# Editing a nanobody against a hemerythrin domain-containing protein

The target is a hemerythrin domain-containing protein from unclassified Roseateles.

Target sequence: MAQIKFQAPQSQAPEQRFGSSYEQPFELLQACHERVERSLQLLLRLCQHLKVQGMDVSARDAAGDIRRYFDIAAPLHHQDEELHVFPVLEQLDDEPLQEVCARLRDDHQRIHAQWEVLRTLLTQLDGQPDGPLPALQLDMLWRASDAFVDIHKEHVRLENQIVFPSAQHGLSTAQQQAMGEEMAARRGLDLRQPR

Starting nanobody, numbered sequentially along the chain: QVQLVESGGGLVQPGGSLRLSCVDSRSLFTYTMANWYRQAPGKERELVAALLTGFPAAYADSVKGRFTISRDNAKNTVYLQMRDLKPEDTAVYYCNLIETKSGESTPWGQGTQVTVSS

This is the structural model for those sequences.
Amino acid sequence: MAQIKFQAPQSQAPEQRFGSSYEQPFELLQACHERVERSLQLLLRLCQHLKVQGMDVSARDAAGDIRRYFDIAAPLHHQDEELHVFPVLEQLDDEPLQEVCARLRDDHQRIHAQWEVLRTLLTQLDGQPDGPLPALQLDMLWRASDAFVDIHKEHVRLENQIVFPSAQHGLSTAQQQAMGEEMAARRGLDLRQPR
Amino acid sequence: QVQLVESGGGLVQPGGSLRLSCVDSRSLFTYTMANWYRQAPGKERELVAALLTGFPAAYADSVKGRFTISRDNAKNTVYLQMRDLKPEDTAVYYCNLIETKSGESTPWGQGTQVTVSS
Repeated sequence: MAQIKFQAPQSQAPEQRFGSSYEQPFELLQACHERVERSLQLLLRLCQHLKVQGMDVSARDAAGDIRRYFDIAAPLHHQDEELHVFPVLEQLDDEPLQEVCARLRDDHQRIHAQWEVLRTLLTQLDGQPDGPLPALQLDMLWRASDAFVDIHKEHVRLENQIVFPSAQHGLSTAQQQAMGEEMAARRGLDLRQPR
Repeated sequence: QVQLVESGGGLVQPGGSLRLSCVDSRSLFTYTMANWYRQAPGKERELVAALLTGFPAAYADSVKGRFTISRDNAKNTVYLQMRDLKPEDTAVYYCNLIETKSGESTPWGQGTQVTVSS
């Protein structure tokens, strides 16, 4: 009997693009970056909304969406890169690429630490009544949000423009298929051939 | 049960100084954030200083330049150094900490009274 695994209820699966699948793992990695960028944009819009309009249902929904993404999908994406992408480049005799991978691994640690701070501030919004936030609370959220966005800017650029293309070049079609199967398995999806 | 104990309040003249302390029996490394609030009679509790892991301390405009929040991890203590105190600083001061994993704040303690009068 084929084992069927259900996708986690929320956005644990990469966001679908036309033609994207776990059979094309580098397209899925790029789609994950598009989702990251949209979530970061939502974070900045939330900060502006809180400044101008204060706390309301829309602000609560946005904070929840941001928390769900960075609590669930983002760590899986970092694991994809650390398991399947960075090792390809780290094995090359190419000191600049090895240094980029070391920087990107360090960025993942800093992103995780900054996310813990930002998550705390976003969770504190749940206890706020509708209307204006205390100025100090809003200031802390803006500072943490700006720092979190700033870490991602060069990080995503380096991955999209340098690391992903170089790593994809270093992997055979069979290796990329195995990569996609591992990515799906970690998310609770079963991509084994139904036939 | 975690209970924070605030201390260091008292009666002082305008322009005076006090150092408030907030002690927790648990390691401060379990907390992302430490806050000082104050509540004057008839007013809502307001956040006056905050210390976020990885960020410079933040202050309400009414106390900026006069108050300094800090922590001593060896003593599991958060401090509020208050200088150039004014009558409008009169309030009960409360500390709370925000846990890293849960994002939940510690229960309110008894607070410490600061009274600034001539």

Every structure and every effect on binding described here is a computed prediction, not a measurement.

## Step 1

Q: What happens when the binder takes T32I in CDR1 along with G103S and S105A in CDR3?

A: Predicted affinity rises, and this design becomes the parent. Binder T32 lay against target V117 and T120, and the larger, nonpolar isoleucine keeps both while also reaching E116. Binder S103 rests on target T123, which glycine only grazed, and A105 gives up a faint contact with target Q124. Fuller coverage of the target helix may explain the gain, though no edit can be credited alone.

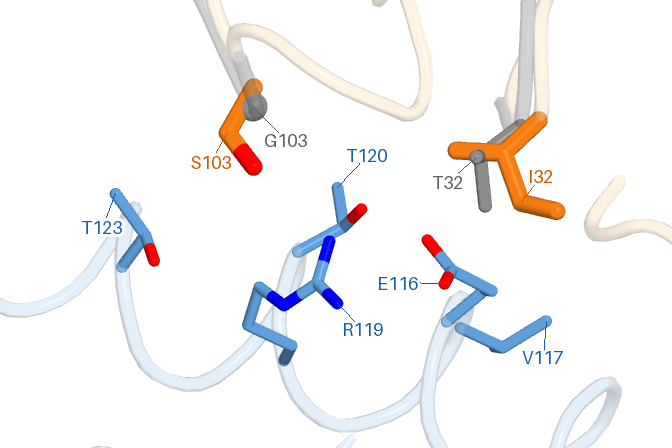
T32I and G103S near target E116, V117, R119, T120 and T123, with old side chains in gray, new ones in orange and target residues in blue. Here and below, any dashes link polar atoms that lie close in one sampled model; only those that persist from model to model count as bonds in the text.

## Step 2

Q: How does the binder fare with L52V in CDR2 and I98F in CDR3?

A: Predicted affinity falls, so the parent stays. Binder L52 spanned the hydrophobic target residues V117, L121 and M140, but the shorter valine reaches only V117. F98 meets target T120 and Q124 just as isoleucine did. Binder M33 shifts from target M140 to T120, while I32 and S103 lose their contacts with target T120 and T123, respectively. An underfilled hydrophobic patch is a plausible cause, although the bulky ring may contribute.

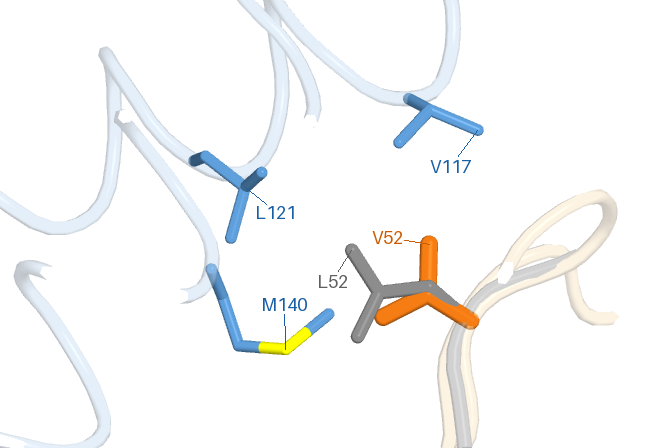
L52V beside target V117, L121 and M140.

## Step 3

Q: What comes of F55L and A57G, both in CDR2?

A: Predicted affinity holds about level, and the parent is kept. Binder F55 covered target V117, A144 and A147, whereas leucine retains only A144. Binder position 57 skims target R143 either way, and A58 slips off target M140. The ring's wider reach appears dispensable here.

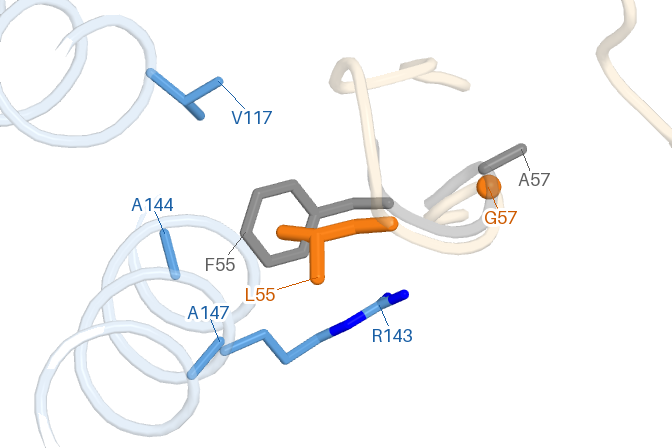
F55L and A57G with target V117, R143, A144 and A147.

## Step 4

Q: What does I98L in CDR3 do by itself?

A: Predicted affinity falls steeply, and the edit is dropped. Binder I98 sat against target T120 and Q124, but the leucine variant cannot be placed reliably, leaving no new contacts to inspect. The two residues are isomers, which points to shape: isoleucine branches next to the backbone and may fit the site or steady the loop in a way leucine cannot.

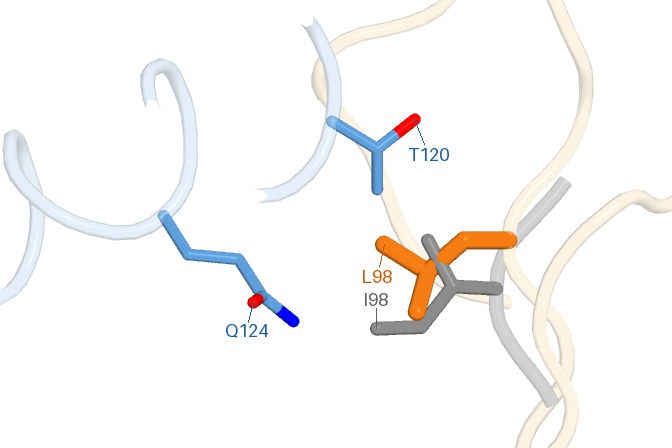
I98L next to target T120 and Q124.

## Step 5

Q: Where does Y59H in CDR2 leave the design?

A: Predicted affinity is essentially unchanged, so the parent stands. Tyrosine and histidine both merely brush target L136. This binder position lies at the rim of the interface, where exchanging one polar ring for another seems to matter little.

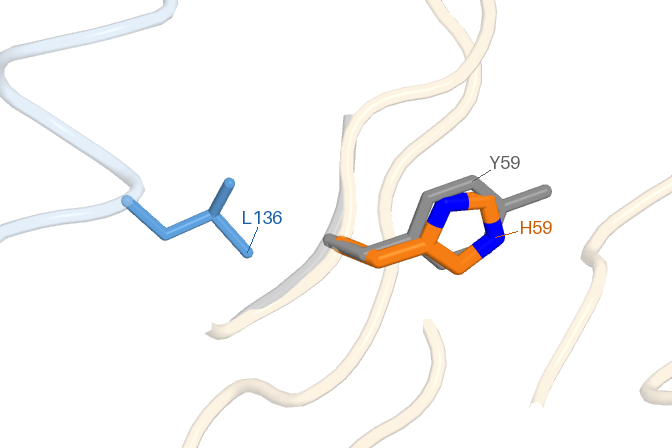
Y59H beside target L136.

## Step 6

Q: What follows from I32M in CDR1 together with F55W in CDR2?

A: A large fall in predicted affinity follows, and neither edit is kept. In the parent, binder I32 lies on target E116, V117 and T120, and F55 on V117, A144 and A147. The variant yields no trustworthy complex. Flexible methionine may fit less snugly, or tryptophan may be too bulky, and this step cannot separate the two.

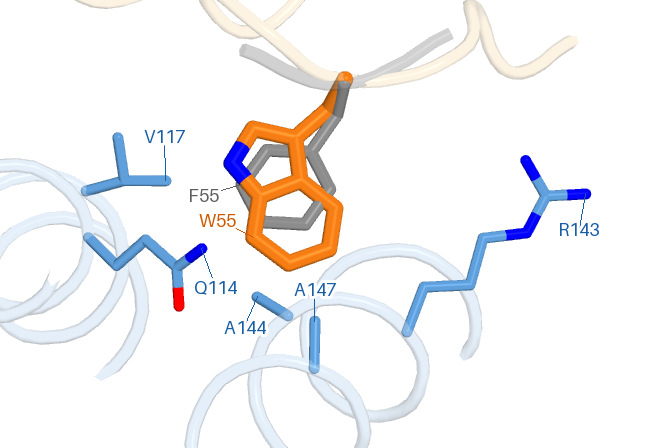
F55W among target Q114, V117, R143, A144 and A147.

## Step 7

Q: How does F55L fare alongside T100H and S103H in CDR3?

A: Predicted affinity hardly moves, and the parent remains. Binder L55 again keeps only target A144, and H100 touches target E116 as threonine did. Binder H103 leaves target T123 and hydrogen-bonds to E116, R119 and T120. Among other shifts, binder M33 and A58 lose target M140 while L47 gains it. The new hydrogen bonds bring no net benefit, perhaps because exposed polar groups must give up water to form them.

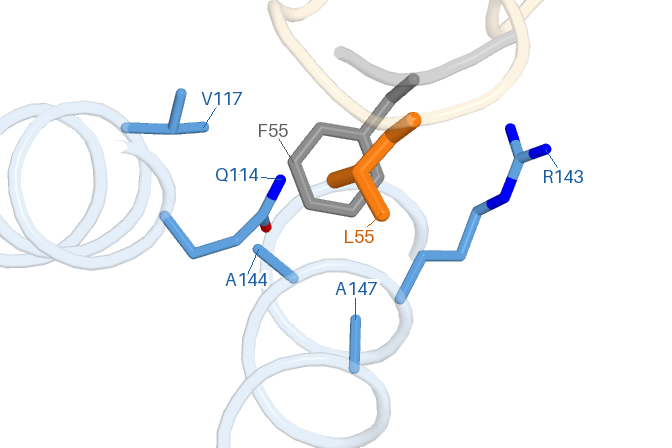
F55L with target Q114, V117, R143, A144 and A147.

## Step 8

Q: What is the result of F55T and Y59L in CDR2 plus T100A in CDR3?

A: Predicted affinity falls sharply, so all three are discarded. The edits replace the binder's ring against target V117, A144 and A147, its glancing contact with L136 and its threonine against E116. No dependable binding arrangement emerges. Small, polar threonine may cover the nonpolar patch poorly where leucine sufficed, but the other edits could share the blame.

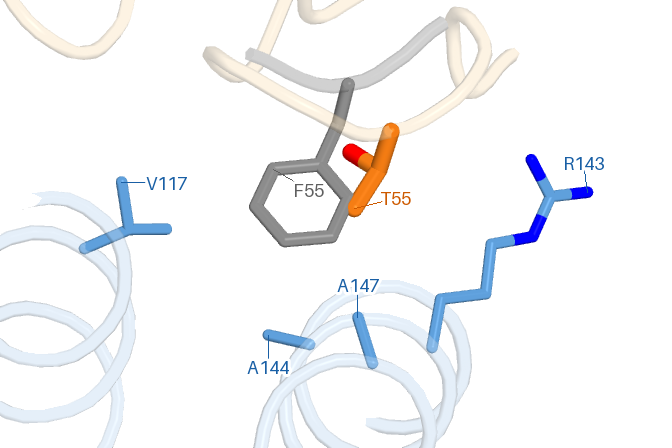
F55T near target V117, R143, A144 and A147.

## Step 9

Q: What happens when T53P accompanies F55L in CDR2?

A: Predicted affinity rises, giving a new parent. Binder T53 only grazed target V117, and proline now sits against it, while L52 and L55 no longer do. L55 keeps target A144, binder L47 gains target M140, and S103 gains target T120. Proline offers a nonpolar ring and may stiffen the loop. Since F55L appeared in two neutral variants, T53P is the likelier source of the gain, though it is never tested alone.

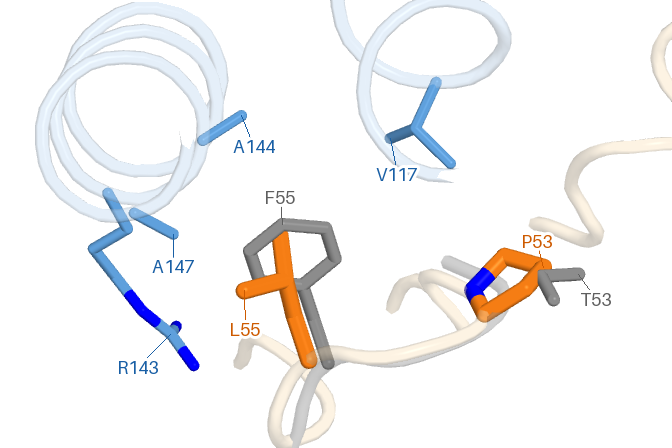
T53P and F55L facing target V117, R143, A144 and A147.

## Step 10

Q: What does the single edit M33Q in CDR1 do?

A: Predicted affinity rises, and Q33 is carried forward. Binder M33 leaned on target L121, whereas glutamine, similar in length but tipped with an amide, hydrogen-bonds to target Q124. Binder L52 now covers target V117 and L121, and A58 reaches target L136. In exchange, binder L47 and L52 lose target M140, and P56 loses its backbone hydrogen bond to target R143. The gain belongs to this edit, probably because it supplies a polar partner while a neighbor takes over the hydrophobic contact.

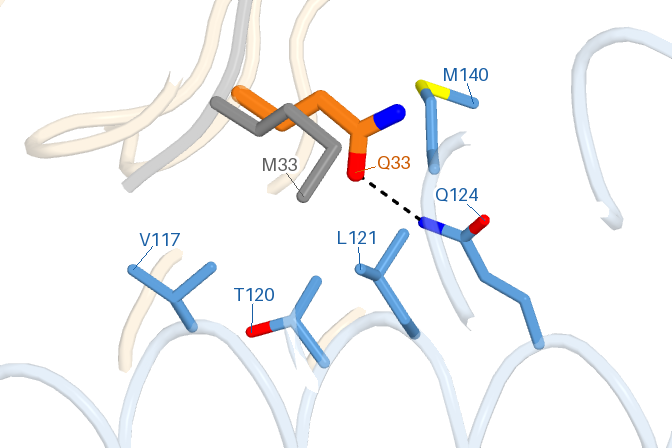
M33Q among target V117, T120, L121, Q124 and M140.

## Step 11

Q: How do A50P and L55D in CDR2 affect the design?

A: They bring a steep fall in predicted affinity, and the parent is retained. Binder A50 lay against target M140 and L55 against target A144, but the variant has no credible placement. Aspartate puts a charge by a nonpolar surface, and proline may distort the strand leading into CDR2. Either could be responsible.

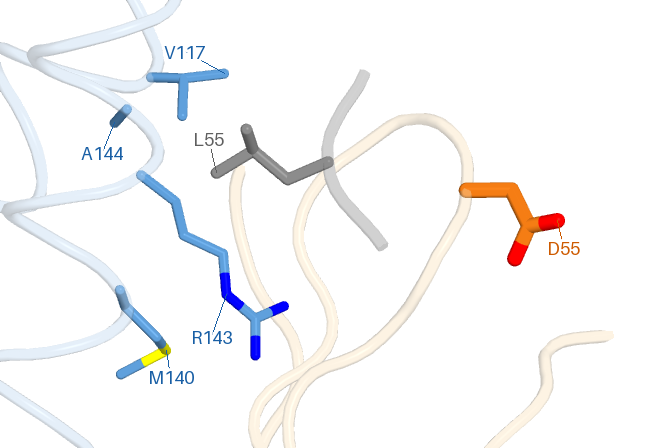
L55D, with the variant laid onto the parent's pose, near target V117, M140, R143 and A144.

## Step 12

Q: What comes of F29S and I32T in CDR1 with A57G in CDR2?

A: Predicted affinity falls a long way, so none is kept. Binder T32 holds target V117 and hydrogen-bonds to T120 but loses E116, which binder T100 picks up. The backbones of binder P56 and G57 bond to target R143, and L52 regains target M140, while A58 loses target L136 and M140. These trades do not clearly explain so large a fall. Binder position 29 has no lasting target contact in either form, so any harm from serine would probably come through the loop's own structure.

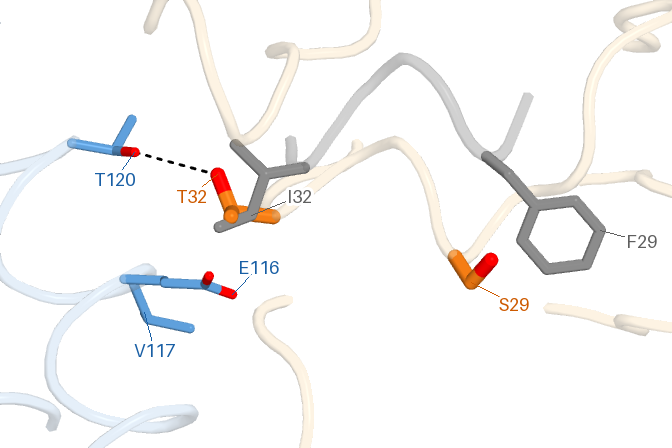
I32T and F29S, shown with target E116, V117 and T120.

## Step 13

Q: What about P53V in CDR2 and S103N in CDR3?

A: The parent stays, because predicted affinity falls heavily. Binder V53 only skims target V117, where proline sat firmly. Binder N103 trades serine's contact with target T123 for a hydrogen bond to T120, and binder I98 loses T120. Looser packing in both loops may outweigh the new bond, though the edits cannot be judged separately.

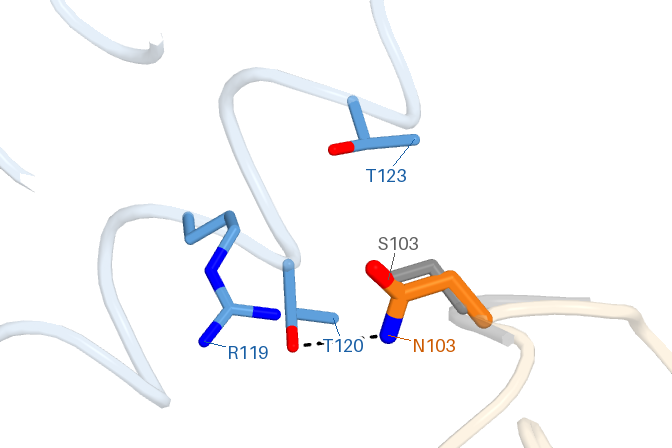
S103N beside target R119, T120 and T123.

## Step 14

Q: How does the design respond to F29L in CDR1, A58F in CDR2 and E99D in CDR3?

A: Predicted affinity rises, and all three edits enter the parent. Binder A58 touched target L136 and M140, while phenylalanine lies across D139, M140 and R143. An aromatic ring suits both methionine and the flat, charged end of arginine. Binder positions 29 and 99 make no consistent target contact before or after, so A58F is the likeliest contributor, although indirect effects remain possible.

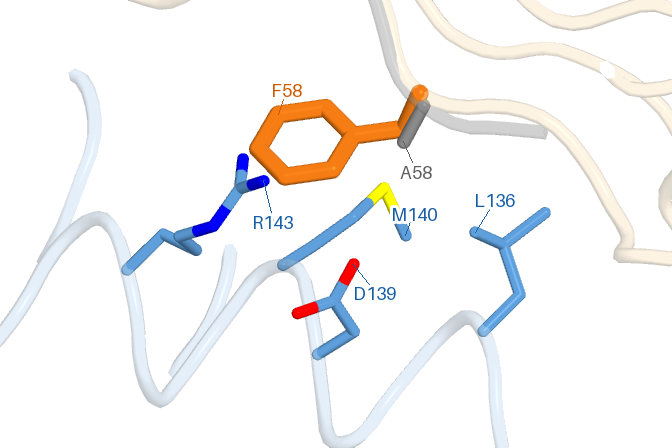
A58F against target L136, D139, M140 and R143.

## Step 15

Q: What do I32T in CDR1 and F58S in CDR2 do together?

A: Predicted affinity falls markedly, and the parent is unchanged. Binder T32 loses isoleucine's hold on target E116, V117 and T120. Binder S58 touches target L136 and hydrogen-bonds to D139 but gives up M140 and R143, while the backbone of binder A57 bonds to R143. The added polar bonds apparently cannot replace the nonpolar contact lost at the two sites.

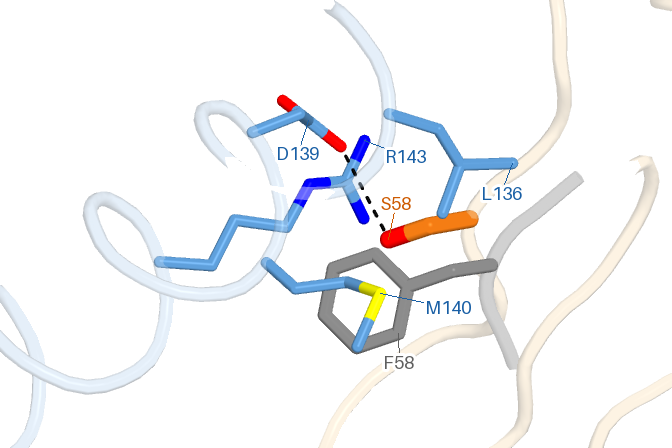
F58S near target L136, D139, M140 and R143.

## What this target wants from a binder

The best design comes from step 14 and carries F29L, T32I, M33Q, T53P, F55L, A58F, E99D, G103S and S105A. Its interface is confidently modelled, and its predicted affinity is far above that of the start.

Final sequence: QVQLVESGGGLVQPGGSLRLSCVDSRSLLTYIQANWYRQAPGKERELVAALLPGLPAFYADSVKGRFTISRDNAKNTVYLQMRDLKPEDTAVYYCNLIDTKSSEATPWGQGTQVTVSS

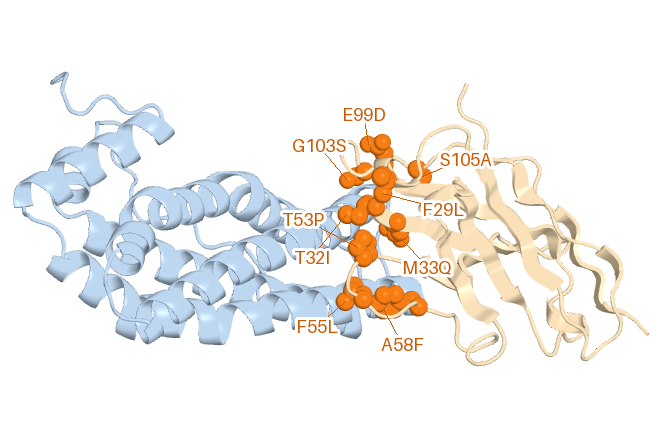
The whole final complex, with the target in pale blue, the binder in pale orange and side chains that differ from the start as orange spheres.

The predictions favor close, mostly nonpolar coverage of two helical stretches of the target. Along target E116 to Q124, they favor binder I32, L52 and P53 around V117, with L52 also reaching L121. They also favor binder I98 against target T120, a small S103 against T123, and Q33 as a hydrogen-bond partner for Q124. Along target L136 to A144, they favor binder L47 and a small A50 by M140, an aromatic F58 across D139, M140 and R143, and a medium-sized hydrophobic side chain at binder position 55 against A144.

The clearest edit to avoid is I98L. Other warnings come from combined edits and are less certain: shortening binder L52, replacing I32 or P53, putting proline at 50, shrinking F58, or placing a polar, charged or very bulky residue at 55. Extra hydrogen bonds gained at the expense of packing generally do not raise predicted affinity, with Q33 the exception, where a neighbor takes over the lost contact.